Substitutions in an antibody Fv against an Icd-like protein

The target is the host cell division inhibitor Icd-like protein from Enterobacteriaceae.

Target sequence: MATTLTPSHPQFVFVFAAVRRADRKPRICMLRAVAGDEHAARLSLVRDYILSFAGRLPVAEVRA

Starting Fv, with VH and VL each numbered sequentially: VH: QVQLVQSGAEVKKPGASVKVSCKASGYLFAMFGINWVRQAPGQGLEWMGDILPFSGNTQYDKKFQGRVTMTRDTSISTAYMELSRLRSDDTAVYYCARTASDYEPPGGMDVWGQGTTVTVSS VL: DIQMTQSPSFLSASVGDRVTITCRASQGISNSLAWYQQKPEKAPKRLIYAASNLESGVPSRFSGSGSGTEFTLTISSLQPEDFATYYCQQGYDRPYTFGQGTKLEIK

Modelled complex:
């Protein structure tokens, strides 16, 4: 029986248009991250990507 | 060189509309927000709204909702701000300004256009 | 909306003086604060970002500090080219808002 994550604050799916910093030819792709706010969502991605916020979506919990 | 170059000065009558352009160069236009900020003579800076050029999504200050439209054409790296039903108190210098990179807290404006003077004479 | 209040609105000072301008936010904005300098008939120029980071090319006599609701801009030894209007601006939440400005003039 897996322990479900129960965050004390709402979580969202943050969607970004992104360009990988290492690419010689910039190409825009779409990335998603789950977090409580936009700053947190950017944290793991910003090292490798230039990001443009594109949207916030609700997270659906999966029930066993 | 990152640069924003705006269209020239405009003189309008009350009730008319004005559309100001802001052409970007030296960076990936689609990836950075564009803000529009105005300044009436002898007054401070007033944020009007912004556009995210990739999505085209906009947010407007309530004061301008219903009168302002912000658009862009990514093929020519140009943002536009249109203000309708002009009044004499819309006389101001209108600036476009780029939202700074993701390495900073959001909302800072690191590059500014030279400004476009709009005069609304009654 | 987040209101930004600058103090003072007007400041008269001499070359060589140390000056301090304060900016107060109506709610917490973390370090999402920038300082701008504007000279007559010119666009604003960003001096400080993230409350305390100096923009490239800005003289080291400029410094920023603060977090949360209270922020300061300090010019340690005023130069003739520093006579301008200064604005703080929060970028924490839309609508982005500016302080009313501080006009710094020669005494």
């Amino acid at each position: 029986m897996a322990t479900t994550l129960t965050p004390s604050h709402p979580q969202f799916v943050f969607v970004f248009a992104a360009v990988r910093r290492a690419d010689r030819k910039p190409r825009i792709c779409m990335l998603r991250a789950v977090a409580g706010d936009e700053h947190a969502a950017r944290l793991s991605l910003v090292r490798d990507y230039i990001l443009s916020f594109a949207g916030r979506l609700p997270v659906a919990e999966v029930r066993a | 060189q990152v640069q924003l170059v705006q269209s020239g000065a405009e003189v309008k009558k009350p009730g008319a509309s004005v559309k100001v352009s802001c052409k970007a160069s030296g960076y990936l236009f689609a990836m950075f927000g564009i803000n529009w900020v105005r300044q009436a003579p002898g007054q401070g800076l007033e944020w009007m709204g912004d556009i995210l050029p990739f999505s085209g999504n906009t947010q407007y200050d309530k004061k301008f909702q219903g009168r302002v439209t912000m658009t862009r054409d990514t093929s020519i790296s140009t943002a536009y701000m249109e203000l309708s039903r002009l009044r004499s108190d819309d006389t101001a210098v209108y600036y476009c300004a780029r939202t700074a990179s993701d390495y900073e807290p959001p909302g800072g404006m690191d590059v500014w256009g030279q400004g476009t003077t709009v005069t609304v004479s009654s | 909306d987040i209101q930004m209040t600058q103090s003072p609105s007007f400041l008269s000072a001499s070359v060589g003086d140390r000056v301090t301008i304060t900016c107060r936010a109506s709610q917490g904005i973390s370090n999402s604060l920038a300082w701008y300098q504007q000279k007559p008939e010119k666009a604003p120029k960003r001096l400080i970002y993230a409350a305390s980071n100096l923009e490239s090319g800005v003289p080291s006599r400029f410094s920023g500090s603060g977090s949360g609701t209270e922020f300061t801009l300090t010019i340690s030894s005023l130069q003739p080219e520093d006579f301008a209007t200064y604005y703080c601006q929060q970028g924490y939440d839309r609508p982005y808002t500016f302080g009313q400005g501080t006009k710094l003039e020669i005494k």

All structures and binding effects described here come from computed models of the complex, and none is measured.

Round 1. With VH L52I, the predicted interaction is essentially unchanged. This substitution in CDR-H2 moves the side chain's branch point closer to the backbone. Neither version can be placed reliably on the target, so there are no contacts to compare, and the starting design remains the baseline.

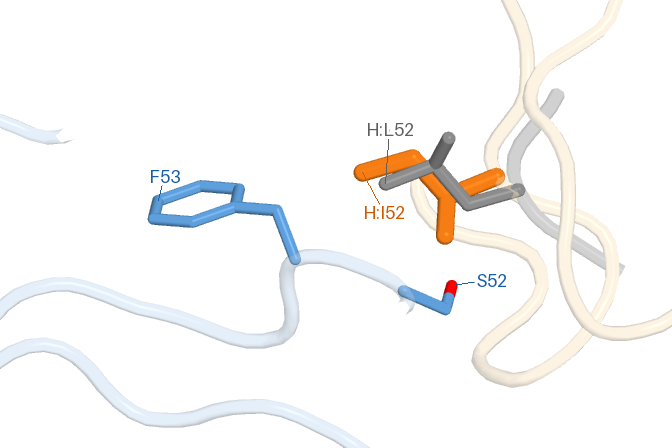
VH L52I near target Ser52 and Phe53, with the old side chain in gray, the new one in orange and target residues in blue. Here and below, any dashes link polar atoms that lie close in one sampled model; the text counts only contacts that most of the models share.

Round 2. Incorporating VH F54Y and N57Y is predicted to boost affinity. The Fv now adopts a defined position, with VH Tyr54 against target Ala17, Ile28 and Met30, a nonpolar patch suited to an aromatic ring. VH Tyr57 makes no consistent contact, but the two CDR-H2 substitutions arrive together, so neither can take the credit alone. Both enter the baseline.

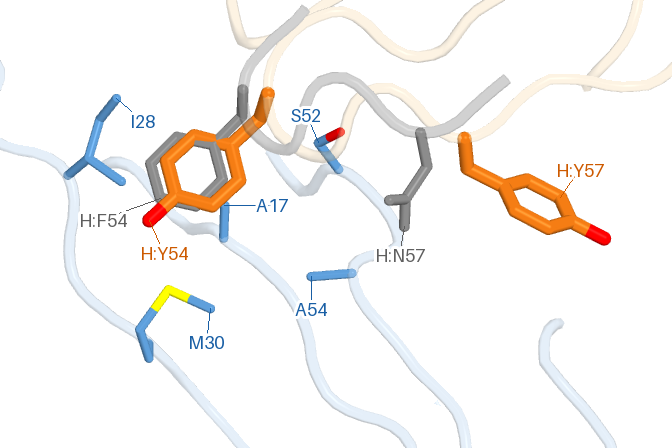
VH F54Y and N57Y with target Ala17, Ile28, Met30, Ser52 and Ala54.

Round 3. Introduced into the baseline, VH Y54V and S55V produce a large loss in predicted binding. The model no longer settles on a binding mode. VH Ser55 only grazes target Phe53 in the baseline, so losing the ring at VH 54 is a plausible cause, although two adjacent beta-branched valines could also strain the loop.

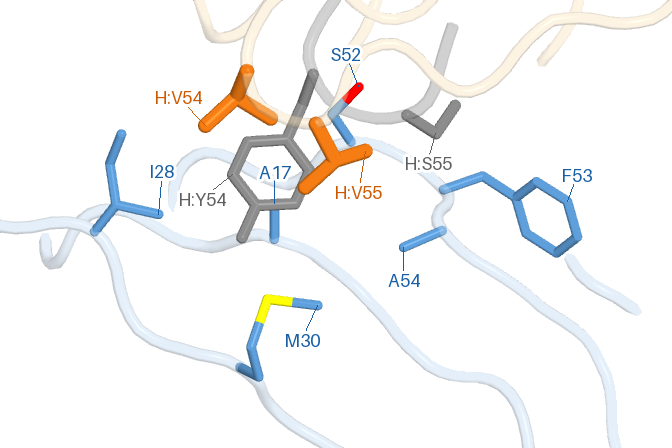
VH Y54V and S55V with target Ala17, Ile28, Met30 and Phe53.

Round 4. Due to VH L28V and Y103F, the modelled interaction is severely undermined. In the baseline, VH Leu28 in CDR-H1 rests on target Val19 and Pro26, while VH Tyr103 in CDR-H3 lies against target Arg21 and Arg47 and hydrogen-bonds to the latter's backbone. The variant has no dependable placement. Valine's shorter reach, the missing hydroxyl or both could be responsible.

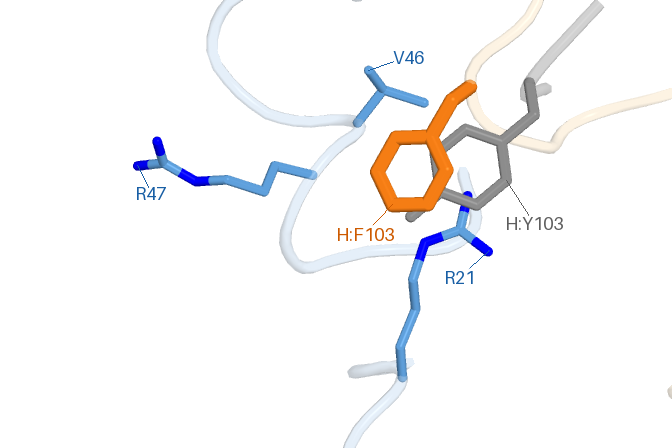
VH Y103F with target Arg21, Val46 and Arg47.

Round 5. Incorporating VH S101D is expected to raise affinity sharply. Serine at this CDR-H3 position hardly reaches target Arg21, whereas aspartate forms a salt bridge with it. The substitution is made alone, and pairing a carboxylate with the positive guanidinium group is the likely source of the gain. VH Asp101 joins Tyr54 and Tyr57 in the baseline.

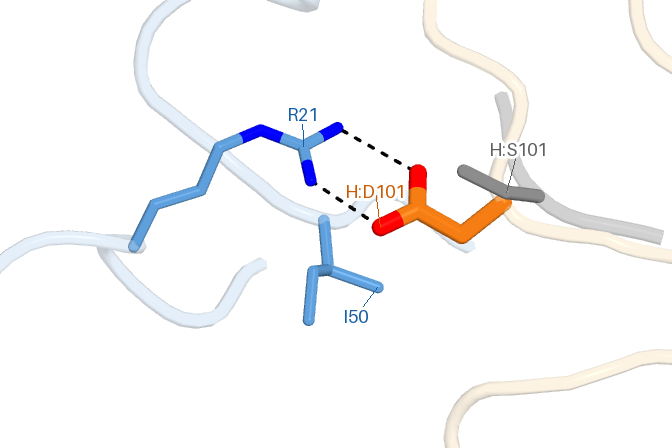
VH S101D with target Arg21 and Ile50.

Round 6. Introduced into this baseline, VH M31W causes a steep drop in computed binding. VH Met31 in CDR-H1 nestles among target Ala17, Ala18, Val19, Ile28, Ile50 and Leu51. With tryptophan, no convincing complex emerges. The rigid indole is probably too bulky for a hydrophobic pocket that accommodates a slim, flexible chain.

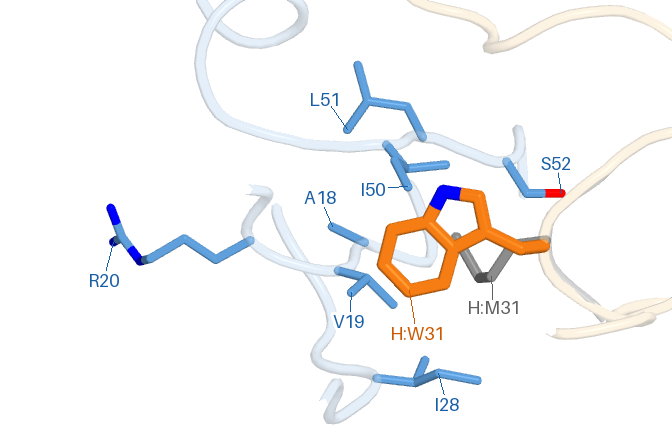
VH M31W overlaid on the baseline structure, with target Ala18, Val19, Ile28, Ile50 and Leu51.

Round 7. With VH Y57L, the predicted interaction is undisturbed. In the current baseline, VH Tyr57 lies against target Phe53 and Ala54, and leucine keeps both contacts, while VH Pro106 picks up target Arg42. Nonpolar bulk seems sufficient at VH 57, without a ring or hydroxyl. The baseline keeps tyrosine.

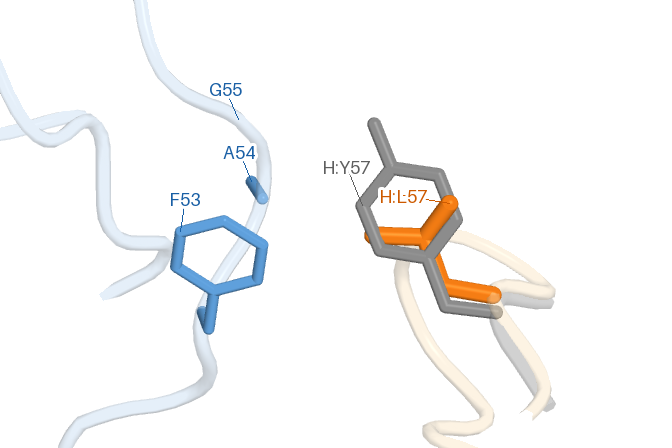
VH Y57L with target Phe53, Ala54 and Gly55.

Round 8. Incorporating VH M31S and Y54G is predicted to reduce affinity greatly. The variant cannot be positioned with confidence. Serine is too small and polar to replace methionine's packing, and glycine leaves nothing to cover target Ala17, Ile28 and Met30. Together they probably strip out much of the hydrophobic core, though their separate shares are unknown.

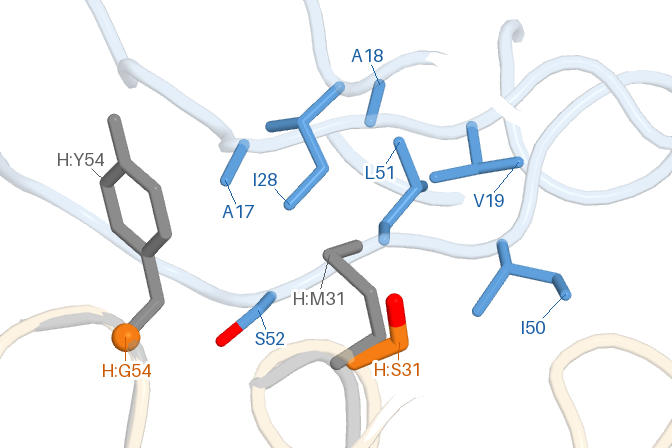
VH M31S and Y54G overlaid on the baseline structure, with target Ala17, Val19, Ile28, Ile50 and Leu51.

Round 9. Introduced into the baseline, VH F32Y produces no net change in modelled binding. Either ring at this CDR-H1 position leans on target Ile50, and the added hydroxyl appears neither to help nor to interfere. Phenylalanine stays.

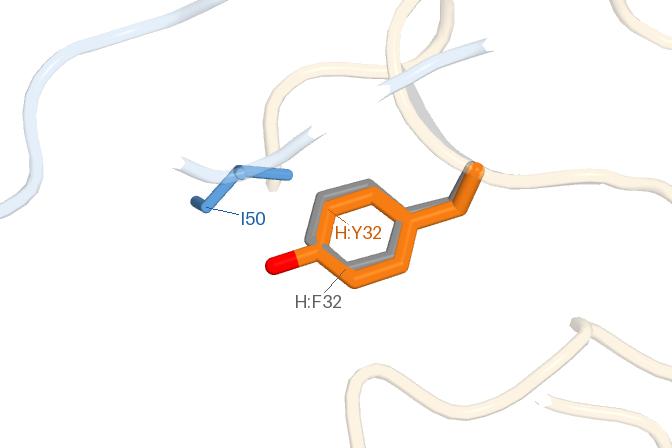
VH F32Y with target Ile50.

Round 10. With VH Y54F and Y103F, the computed interaction holds about level. VH Phe54 retains target Ala17, Ile28 and Met30 and adds target Ala54, while the ring at VH 103 shifts from target Arg21 to Arg47. Neither hydroxyl seems necessary here. That points tentatively to N57Y for the gain in round 2 and L28V for the loss in round 4, but those designs lack VH Asp101. The baseline is unchanged.

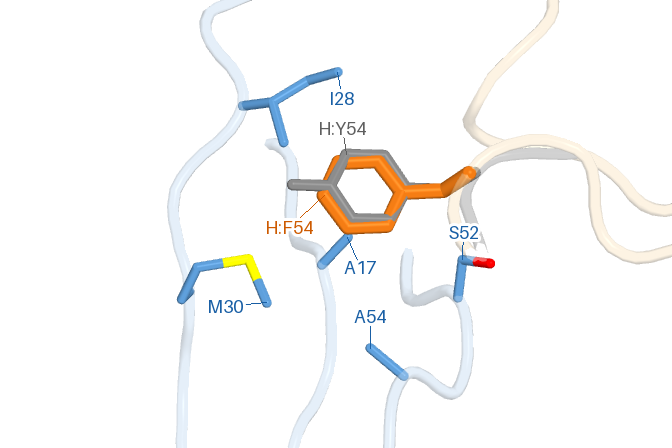
VH Y54F with target Ala17, Ile28, Met30, Ser52 and Ala54.

Round 11. Incorporating VH L52F is expected to lower affinity substantially. The phenylalanine keeps leucine's contact with target Phe53 and adds target Ser52, and VH Ser55 now meets target Ala54. However, VH Leu28 loses target Val19. The larger side chain may shift the Fv, buying local contacts at the expense of packing in CDR-H1.

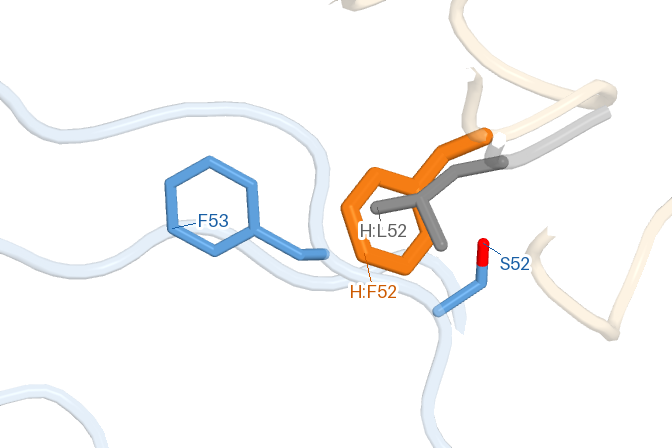
VH L52F with target Ser52 and Phe53.

Round 12. Introduced into the baseline, VH L28T and Y57N produce a large loss in predicted binding. VH Thr28 meets target Ile28 in place of Val19 and Pro26, and VH Asn57 lets go of target Phe53 and Ala54. New contacts from VH Tyr54 to target Ala54 and from VH Glu104 to target His39 do not compensate. Both substitutions offer smaller, more polar groups to nonpolar surfaces, and either could drive the loss.

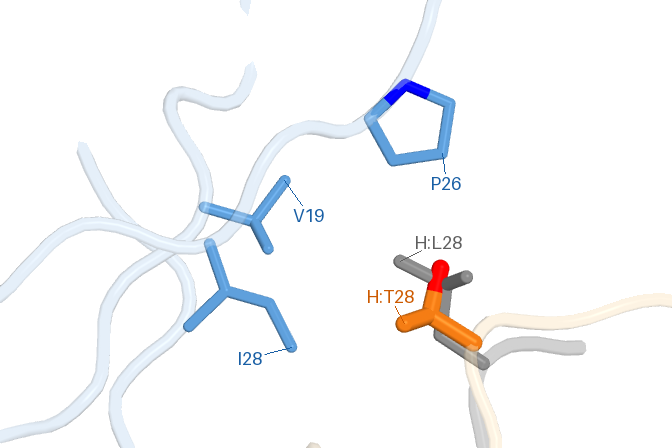
VH L28T with target Val19, Pro26 and Ile28.

Round 13. Due to VH M31E, the modelled interaction is badly weakened. No reliable arrangement of the complex remains. Glutamate is close to methionine in length, so the likely problem is the cost of burying a charge among target Val19, Ile28, Ile50 and Leu51.

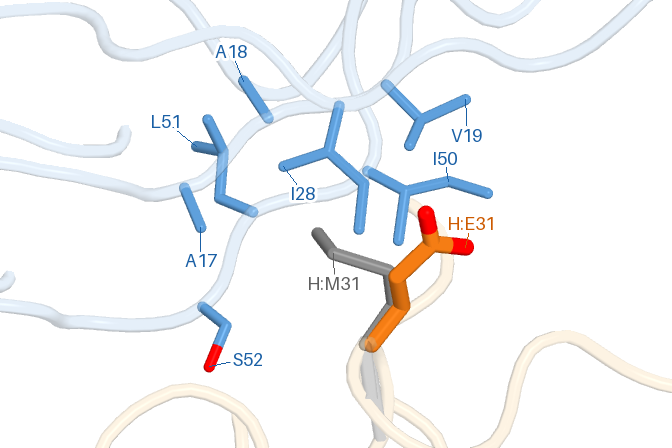
VH M31E overlaid on the baseline structure, with target Ala17, Val19, Ile28, Ile50 and Leu51.

Round 14. Incorporating VH L52I, this time into the current baseline, is predicted to reduce affinity sharply. Isoleucine still touches target Phe53, but VH Tyr57 loses target Ala54. Beta branching may disturb the loop, although so small a contact change does not fully explain the result. The same substitution is neutral in round 1, perhaps because that design has no settled interface to disrupt.

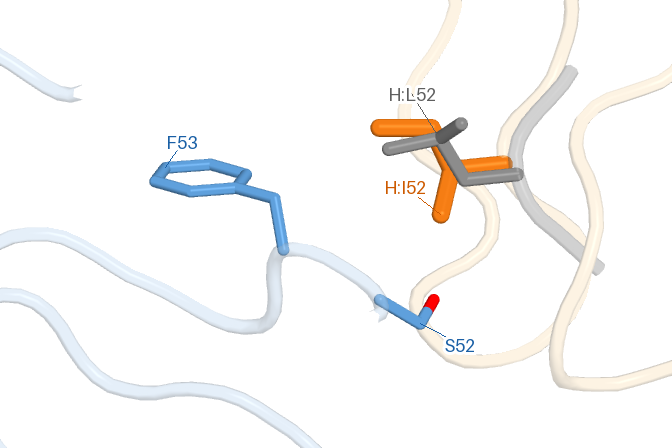
VH L52I with target Ser52 and Phe53.

Round 15. Introduced into the baseline, VH Y103Q leaves computed binding about the same. Glutamine lies against target Arg21 as tyrosine does, suggesting that this contact needs no aromatic ring. The baseline retains tyrosine.

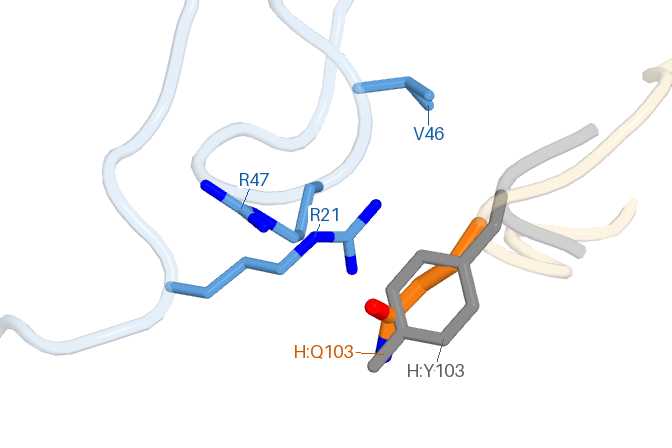
VH Y103Q with target Arg21, Val46 and Arg47.

Round 16. Due to VH M31L, the predicted interaction is strongly undermined. Leucine preserves the contacts with target Ala17, Ala18, Val19, Ile28 and Ile50 but misses Leu51. Hydrophobicity alone appears insufficient, and the pocket probably favors methionine's longer, unbranched chain.

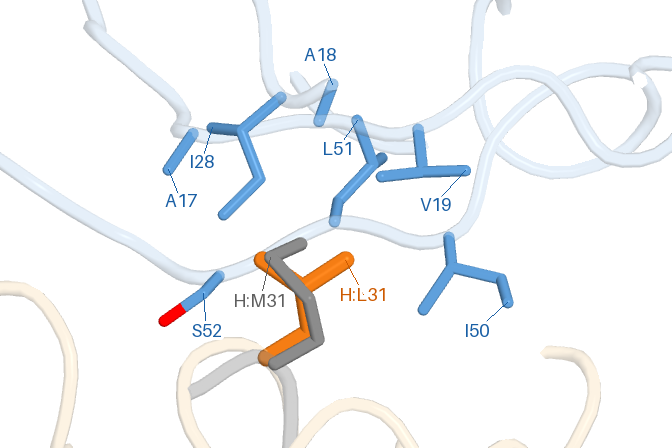
VH M31L with target Ala17, Ala18, Val19, Ile28, Ile50 and Leu51.

Round 17. Incorporating VH Y54E is expected to cut affinity heavily. Glutamate still reaches target Ala17 and Ile28 but loses Met30, and it puts a charge where a broad ring covers nonpolar surface. Together with the tolerance for phenylalanine and the losses in the variants carrying valine or glycine, this suggests that VH 54 needs its ring.

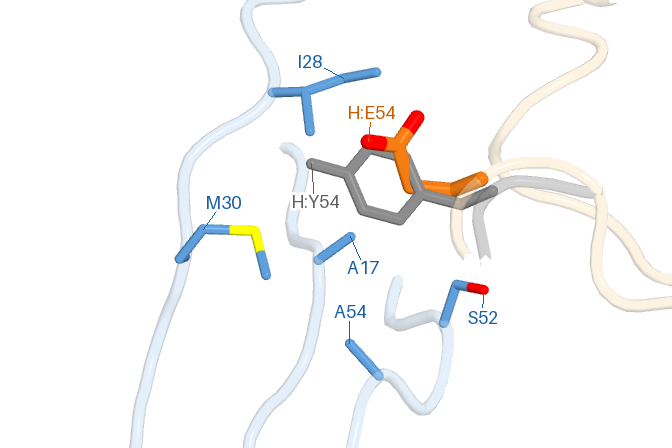
VH Y54E with target Ala17, Ile28, Met30, Ser52 and Ala54.

Round 18. Introduced into the baseline, VH F32L and Y103W produce no net change in predicted binding. VH Leu32 only brushes target Ile50, VH Trp103 has no lasting contact with target Arg21 or any other target residue, and VH Leu52 loses target Phe53. Meanwhile, VH Asp101 gains target Ile50, and VH Glu104 and Pro106 both meet target Arg42. These shifts may offset one another. Neither substitution is kept.

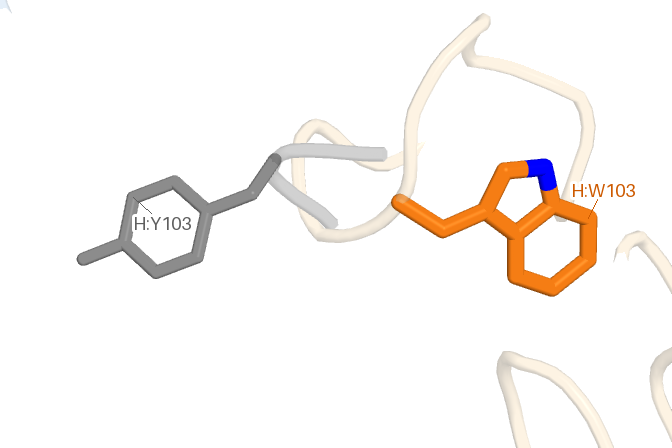
VH Y103W, with the baseline binder overlaid on the variant's structure and no target residue drawn.

The best design overall is the round 5 variant, which carries VH F54Y, N57Y and S101D with VL unchanged. Its predicted binding is far better than that of the starting design, and its interface is modelled with moderate confidence.

Final sequence: VH: QVQLVQSGAEVKKPGASVKVSCKASGYLFAMFGINWVRQAPGQGLEWMGDILPYSGYTQYDKKFQGRVTMTRDTSISTAYMELSRLRSDDTAVYYCARTADDYEPPGGMDVWGQGTTVTVSS VL: DIQMTQSPSFLSASVGDRVTITCRASQGISNSLAWYQQKPEKAPKRLIYAASNLESGVPSRFSGSGSGTEFTLTISSLQPEDFATYYCQQGYDRPYTFGQGTKLEIK

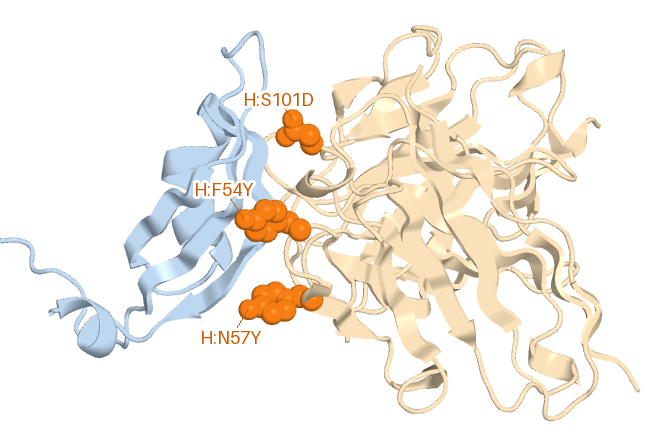
The whole complex, with the target in pale blue, the Fv in pale orange and the side chains from VH F54Y, N57Y and S101D as orange spheres.

The predictions favor a binder that covers the hydrophobic face of the target's strands with closely fitted VH side chains and places an aspartate at VH 101 to pair with target Arg21. At the center, they favor methionine at VH 31, reaching target Leu51, and tyrosine or phenylalanine at VH 54, over target Ala17, Ile28 and Met30. Beside target Phe53, leucine is preferred at VH 52, and tyrosine or leucine serves at VH 57. Leucine also seems best at VH 28, against target Val19 and Pro26, though that evidence comes from paired substitutions.

There is more freedom at VH 32 and, with VH Asp101 present, at VH 103, where both aromatic and nonaromatic replacements are tolerated without a predicted gain. VH Glu104 contacts target Leu43, but its preferences are untested.

The models argue against charge at VH 31 or 54 and against trimming the nonpolar contacts to small or polar residues. They also disfavor changes of shape at VH 31 and 52, where even M31L and L52I carry a large cost in predicted affinity.